Fitting a nanobody to a Pseudoalteromonadaceae transcriptional regulator

This site mixes greasy side chains with charged ones along a largely helical surface. A binder has to shield the nonpolar parts from water without stranding a charge or a backbone group that needs a hydrogen bond. The target is a transcriptional regulator from Pseudoalteromonadaceae, possibly a single domain of it, and the binder is a 122-residue nanobody. Nothing here is measured: every structure and every effect on binding is a prediction.

Target: MKNNALKKAINIFGDQTSLSKAIGCSQQNISYWLKTGKVAADKVIPLERATGIPRYEFRPDIFPDDNDNNKRAA

Starting nanobody: QVQLVESGGGLVQAGGSLRLSCAASGRGFRIIVVGWFRQAPGKERDIVAAIKIDSGNTYYADSVKGRFTISRDNAKNTVYLQMNSLKPEDTAVYYCNASALSLSTGLFESSWGQGTQVTVSS

Backbone model:
Amino acid sequence: MKNNALKKAINIFGDQTSLSKAIGCSQQNISYWLKTGKVAADKVIPLERATGIPRYEFRPDIFPDDNDNNKRAA
Amino acid sequence: QVQLVESGGGLVQAGGSLRLSCAASGRGFRIIVVGWFRQAPGKERDIVAAIKIDSGNTYYADSVKGRFTISRDNAKNTVYLQMNSLKPEDTAVYYCNASALSLSTGLFESSWGQGTQVTVSS
């Protein structure tokens, strides 16, 4: 799993420490998630609220993309 | 709640330019990040650019780097997206998003503008 969404969030905030404060975790947590490619499930909604980046970009295994549902329903 | 008013969309020929504005208002919040997102029919809403209000730090999607510039005017509580060298692929509804820290709860709250249509004809 790519961690492109987490990298976008870090770039927006400028560094891992600033992002960690915004979502209520440690800088070490963010560094770990960059290695594993998986943000912690309970930090996905905080990340979405802090950046506007949709939850499905962080953890598509937990939050599927609703755009495909809208397309099928139309 | 933060209110966002977008403007500046329209119809433009390929190679042209547009400047979008996102004016923010509201009490009880501190705006931390403003982002521009776009969504074409049948596609995901994607981040285009973002700016951290206090530092001026910016982010750009690869597809717009070198063509788009996000900026802020703190005196007017307004964020701009200057879009140069526009392509038909840039056609979308553009949304402004503000991530704001609620002074009462200490938590982030996300607010969206109504969207403004950008259409780039070939």

Numbering runs sequentially along each chain, not by an antibody scheme. All mutations are in the nanobody, and each design is built on and compared with the template, the best design so far.

Q: I'm worried Phe108Ala might wreck binding. Should I be?

A: Yes, binding is predicted to worsen greatly. In CDR3, Phe108 lies against the target's Phe13, Ala22, Arg49 and Ala50. Alanine keeps Ala22 and Ala50 and forms a backbone hydrogen bond with Ala22, but loses the other partners. The pose shifts, and a new salt bridge from the binder's Asp46 to the target's Lys8 does not make up the loss. A methyl group probably covers too little of this patch.

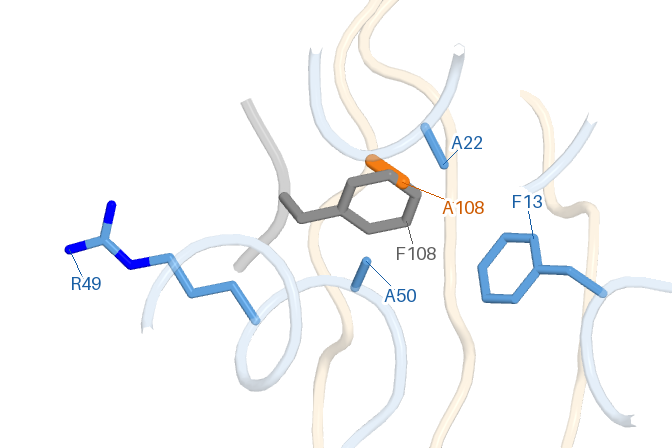
Phe108Ala beside the target's Phe13, Ala22, Arg49 and Ala50, with the old side chain gray, the new one orange and target residues blue. Only one of the repeated predictions is pictured each time, with dashes for its possible hydrogen bonds; a bond that most other predictions lack is treated as absent in the text.

Q: With Ala50Ile, does the binder become less sticky toward the target?

A: Yes, it is predicted to be far less sticky. The binder's Ala50, in CDR2, touches the target's Ile12. Isoleucine leaves no reliable pose, perhaps because the extra bulk has nowhere to go.

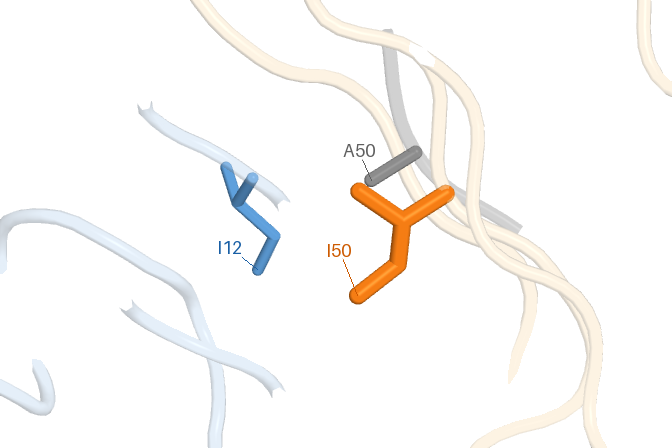
Ala50Ile and the target's Ile12.

Q: How do Asn57Arg and Phe108Gln together change affinity?

A: They are predicted to lower it sharply. Asn57, in CDR2, hydrogen-bonds to the backbone of the target's Asn11 and Ile12. The design swaps that short amide for a long cation and puts a polar group in place of the ring at 108. No dependable complex emerges, and either mutation could be responsible.

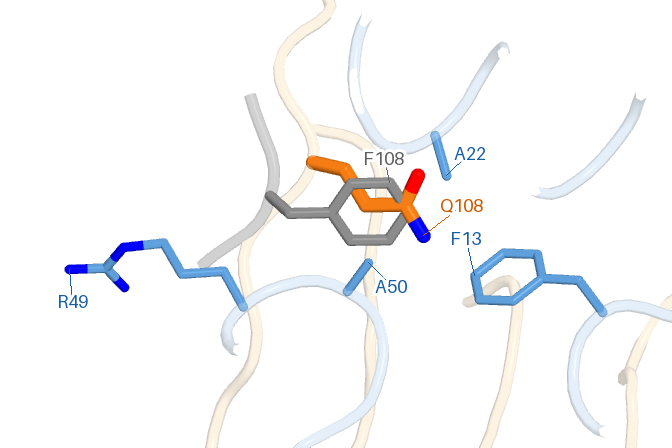
Phe108Gln with the target's Phe13, Ala22, Arg49 and Ala50.

Q: Should I worry that Asn97Asp with Ser110Ile might spoil binding?

A: Yes, predicted binding is much weaker. Both sit in CDR3, where Asn97 grazes the target's Thr51 and Gly52, and Ser110 brushes its Arg49. The variant has no convincing pose. Added charge or bulk might be to blame, but such faint contacts explain little.

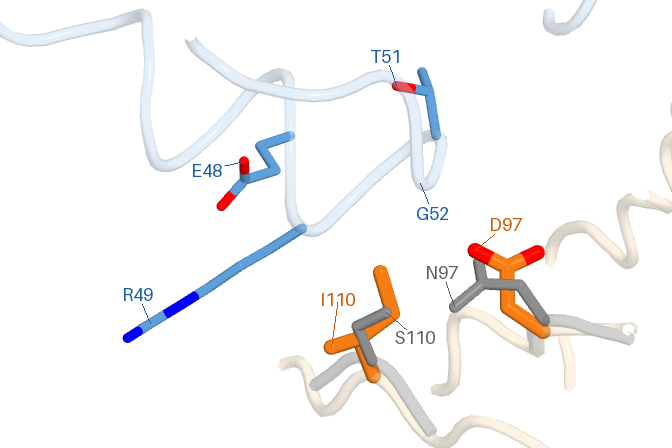
Asn97Asp and Ser110Ile, overlaid on the template's pose, near the target's Glu48, Arg49, Thr51 and Gly52.

Q: Is the binder less sticky with Asn57Gln and Ser110Tyr?

A: Yes, far less, by prediction, and its placement becomes uncertain. Glutamine keeps the amide but adds a carbon, which may overshoot the target's backbone at Asn11 and Ile12. Tyrosine brings a large ring near its Arg49. The effects cannot be separated.

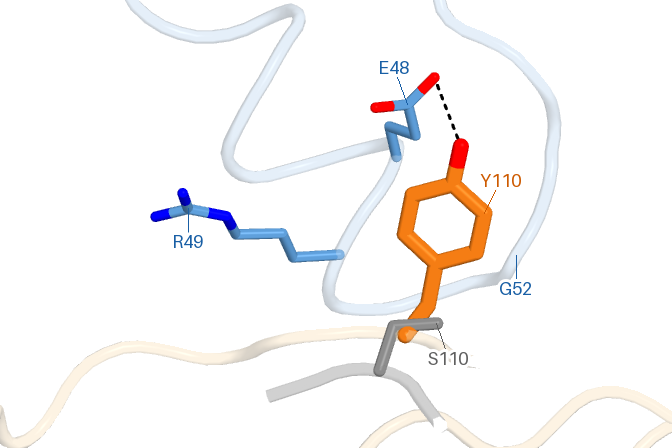
Ser110Tyr with the target's Glu48, Arg49 and Gly52.

Q: What do Tyr59Asn and Ser110Pro do to affinity?

A: Computed affinity drops steeply. Tyr59, in CDR2, rests on the target's Lys8 and Ile12. Asparagine gives up that broad ring, while proline constrains the CDR3 backbone. Either could account for the lack of a settled pose.

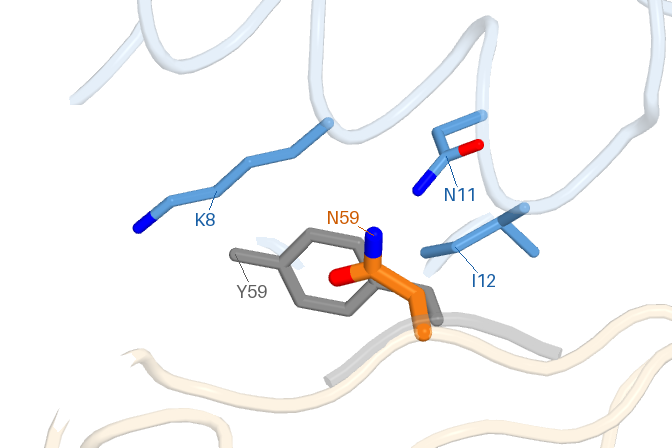
Tyr59Asn with the target's Lys8, Asn11 and Ile12.

Q: I'm concerned Ser99Trp might ruin binding. Should I be?

A: Yes, binding is expected to suffer badly. Ser99, in CDR3, nestles against the target's Ala50 and hydrogen-bonds to the backbone of its Arg49 and Ala50. Tryptophan yields no credible pose, and is probably too large for so close an approach.

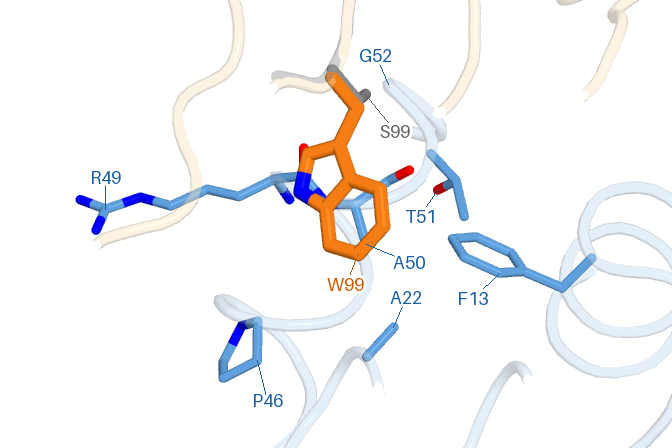
Ser99Trp, overlaid on the template's pose, among target residues including Phe13, Arg49, Ala50 and Thr51.

Q: Does Phe108Val make the binder less sticky?

A: Yes, it is predicted to be less sticky, though the penalty is milder than with alanine. Valine holds the target's Ala22 and Ala50 but lets go of its Phe13 and Arg49. The pose moves, and the binder's Tyr59 leaves the target's Lys8. Valine is suitably greasy but seems too short.

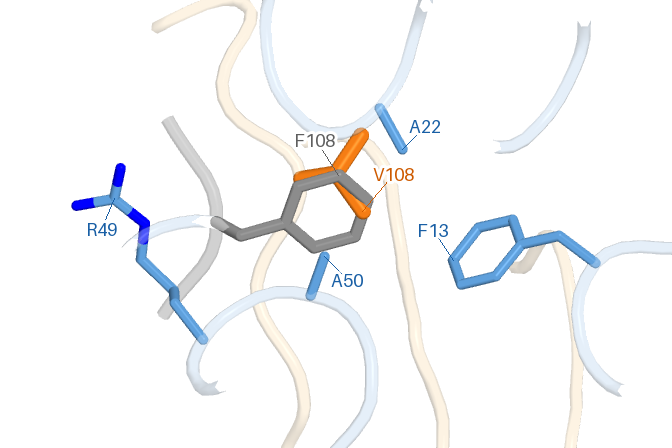
Phe108Val with the target's Phe13, Ala22, Arg49 and Ala50.

Q: How does Ser99Val change affinity?

A: It is predicted to lower it greatly, leaving no trustworthy pose. Valine cannot make serine's side-chain hydrogen bonds, and its branch may crowd the target's backbone at Arg49 and Ala50. Even modest growth seems costly here.

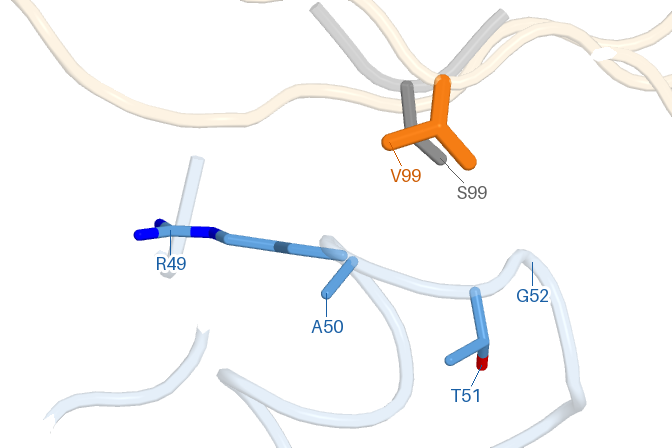
Ser99Val with the target's Arg49, Ala50, Thr51 and Gly52.

Q: Might Tyr59Arg wreck binding?

A: Yes, modelled binding is far worse, with no stable placement. Arginine removes the ring that covers the target's Ile12 and brings a positive charge near its Lys8. Lost packing and repulsion are both plausible causes.

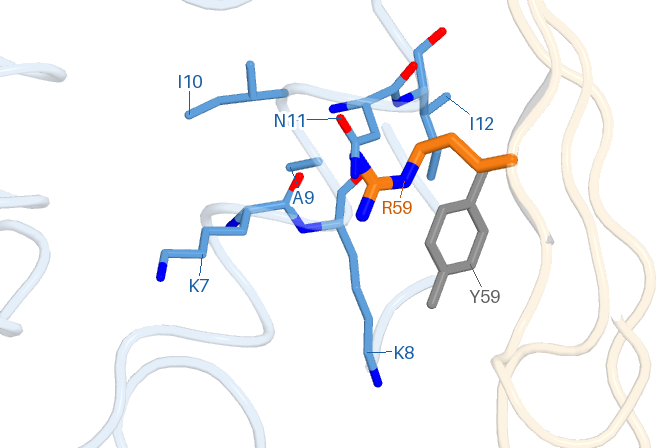
Tyr59Arg, overlaid on the template's pose, along the target's Lys7 to Ile12.

Q: With Phe108Met, does the binder become less sticky?

A: No, it is predicted to become stickier, and this design becomes the template. Of the ring's partners, methionine keeps only the target's Ala50. However, the binder's Ser110 now settles against the target's Arg49, and framework Trp112 against its Gly52. The contacts at 108 alone do not explain the gain. A flexible nonpolar chain, longer than alanine or valine, may fill the space while letting its neighbours close in.

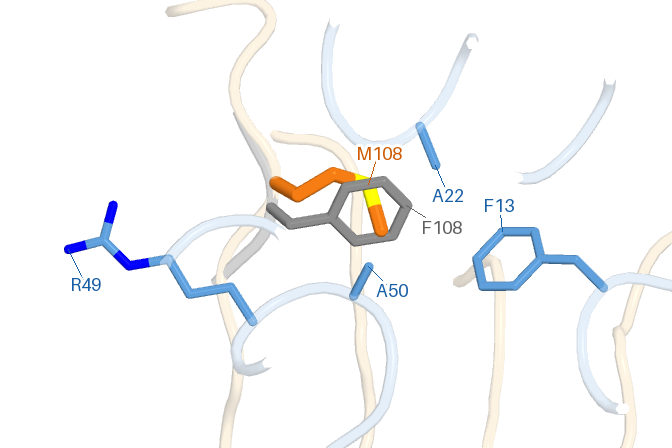
Phe108Met with the target's Phe13, Ala22, Arg49 and Ala50.

Q: How does Val33Ala affect affinity?

A: It lowers predicted affinity. Val33, in CDR1, spans the target's Ile12 and Phe13, whereas alanine reaches only Ile12. The pose shifts: the binder's Asp46 gains a salt bridge to the target's Lys8, but its Asn57 loses the hydrogen bond to the target's Asn11. Valine's branches apparently help hold the nanobody in register.

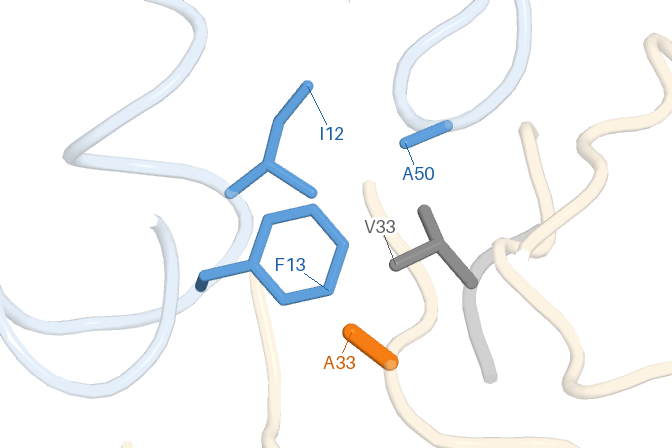
Val33Ala with the target's Ile12, Phe13 and Ala50.

Q: I'm worried about Asn57Thr. Should I be?

A: Yes, binding is predicted to weaken severely. Threonine makes no lasting contact with the target, so the hydrogen bonds to the backbone of Asn11 and Ile12 vanish. The binder's Ile32 also comes off the target's Phe13. Polarity alone seems insufficient without asparagine's reach and shape.

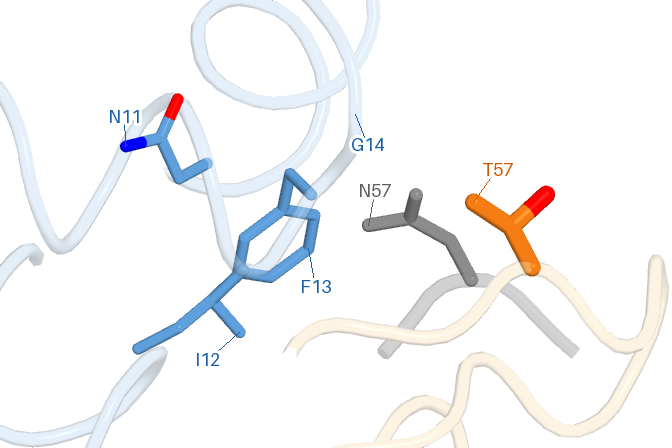
Asn57Thr with the target's Asn11, Ile12, Phe13 and Gly14.

Q: Does Ser99Arg leave the binder less sticky?

A: Yes, much less in the prediction, and no clear pose remains. Serine's snug contact with the target's Arg49 and Ala50 gives way to a long cation. Repulsion from Arg49 is possible, but crowding would also explain tryptophan and valine.

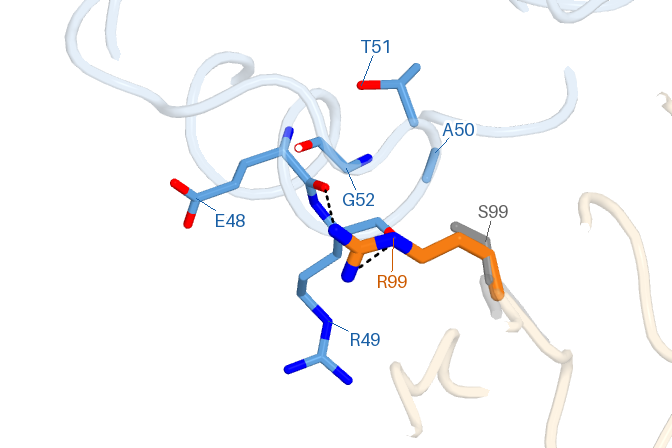
Ser99Arg with the target's Glu48 to Gly52.

Q: What does Ala50Leu do to affinity?

A: Expected affinity falls a long way. Like isoleucine, leucine leaves no reliable complex. Both suit the target's Ile12 chemically, so the trouble is probably size.

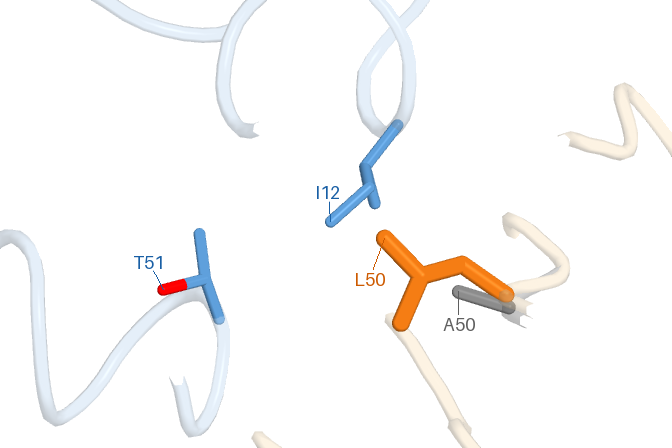
Ala50Leu, overlaid on the template's pose, near the target's Ile12 and Thr51.

Q: Should I fear for binding with Ile32Phe and Tyr59Gln?

A: Yes, it is predicted to be far weaker, with no firm pose. Ile32, in CDR1, leans on the target's Phe13, and in this template Tyr59 covers the target's Lys8, Asn11 and Ile12. A ring at 32 may not fit, or glutamine may cover too little, and the pair cannot tell us which.

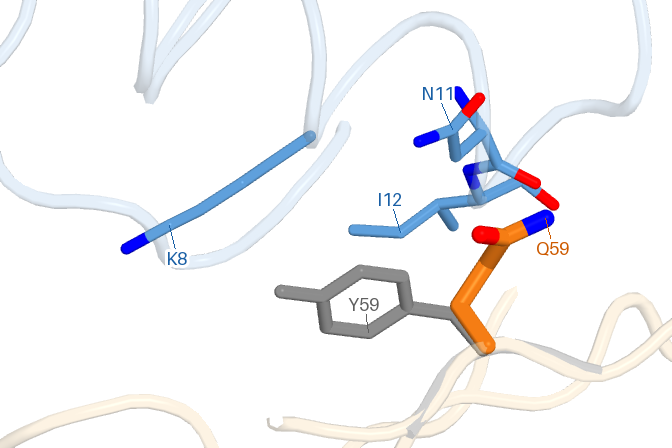
Tyr59Gln, overlaid on the template's pose, with the target's Lys8, Asn11 and Ile12.

Q: With Asn97His and Ser99Gly, is the binder less sticky?

A: No, it is predicted to be stickier, and both mutations join the template. Where asparagine only skims the target's Thr51 and Gly52, histidine lies against them and hydrogen-bonds to the backbone of its Arg49. Glycine surrenders serine's hydrogen bonds and hardly meets the target. The binder's Met108 now reaches the target's Arg49, and framework Glu44 hydrogen-bonds to its Tyr56. Glycine may make room for histidine to take over the backbone bonding, but neither mutation is tested alone.

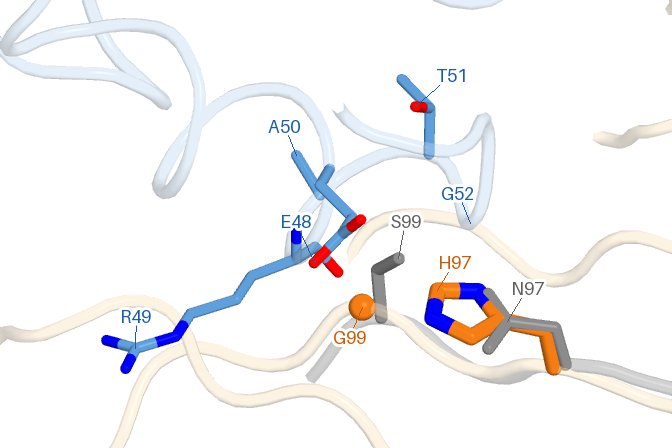
Asn97His and Ser99Gly with the target's Glu48 to Gly52.

Q: How do Tyr59Val and Ser110Thr change affinity?

A: They cut predicted affinity heavily, and the pose is left in doubt. Valine is probably too short to span the target's Lys8, Asn11 and Ile12, while threonine adds a methyl where serine already meets its Arg49. The blame cannot be assigned.

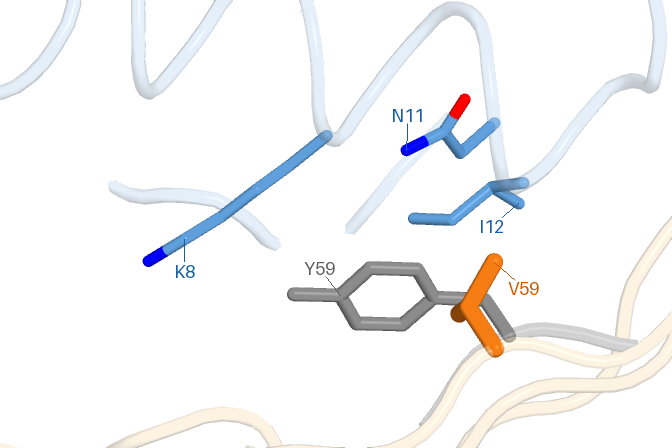
Tyr59Val with the target's Lys8, Asn11 and Ile12.

Q: Could Asn57Gln with Tyr59Asp wreck binding?

A: Yes, computed binding is far poorer, with no convincing pose. Aspartate could in principle pair with the target's Lys8, but it cannot cover Ile12 as a ring does. Glutamine may also misplace the amide that bonds to the target's backbone, so both remain suspects.

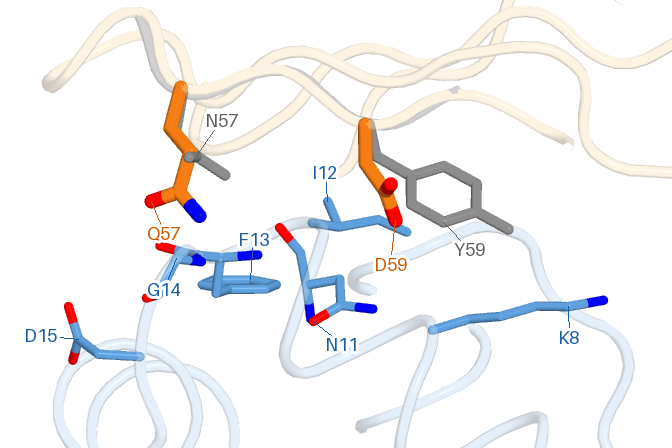
Asn57Gln and Tyr59Asp, overlaid on the template's pose, near the target's Lys8 and Asn11 to Asp15.

The best design overall carries Asn97His, Ser99Gly and Phe108Met. It is predicted to bind far better than the starting nanobody, and its interface is modelled with confidence.

Final nanobody: QVQLVESGGGLVQAGGSLRLSCAASGRGFRIIVVGWFRQAPGKERDIVAAIKIDSGNTYYADSVKGRFTISRDNAKNTVYLQMNSLKPEDTAVYYCHAGALSLSTGLMESSWGQGTQVTVSS

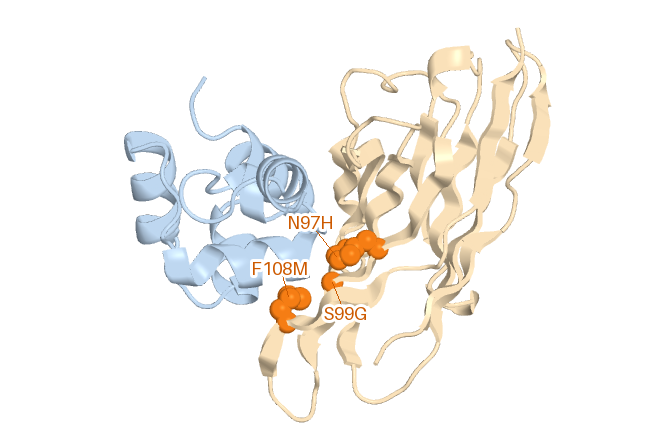
The final complex, with the target pale blue, the binder pale orange and side chains that differ from the start as orange spheres.

What this target wants, according to the predictions, is a close fit on two patches. Around the target's Ile12 and Phe13, they favor keeping the binder's nonpolar Ile32 and Val33, a small Ala50 and the broad ring of Tyr59, with Asn57 bonding to the target's backbone. Along the target's Arg49 to Gly52, they favor a long, flexible, nonpolar Met108 and the pairing of His97 with Gly99. Ser110 and framework Phe37 and Trp112 complete that contact, though serine is only ever replaced alongside another mutation.

The predictions argue against extra bulk at binder positions 50 and 99, shorter side chains at 33 and 108, threonine at 57 and arginine at 59. They also give little reason to trade nonpolar cover for a salt bridge to the target's Lys8, since both designs that gain one fare worse.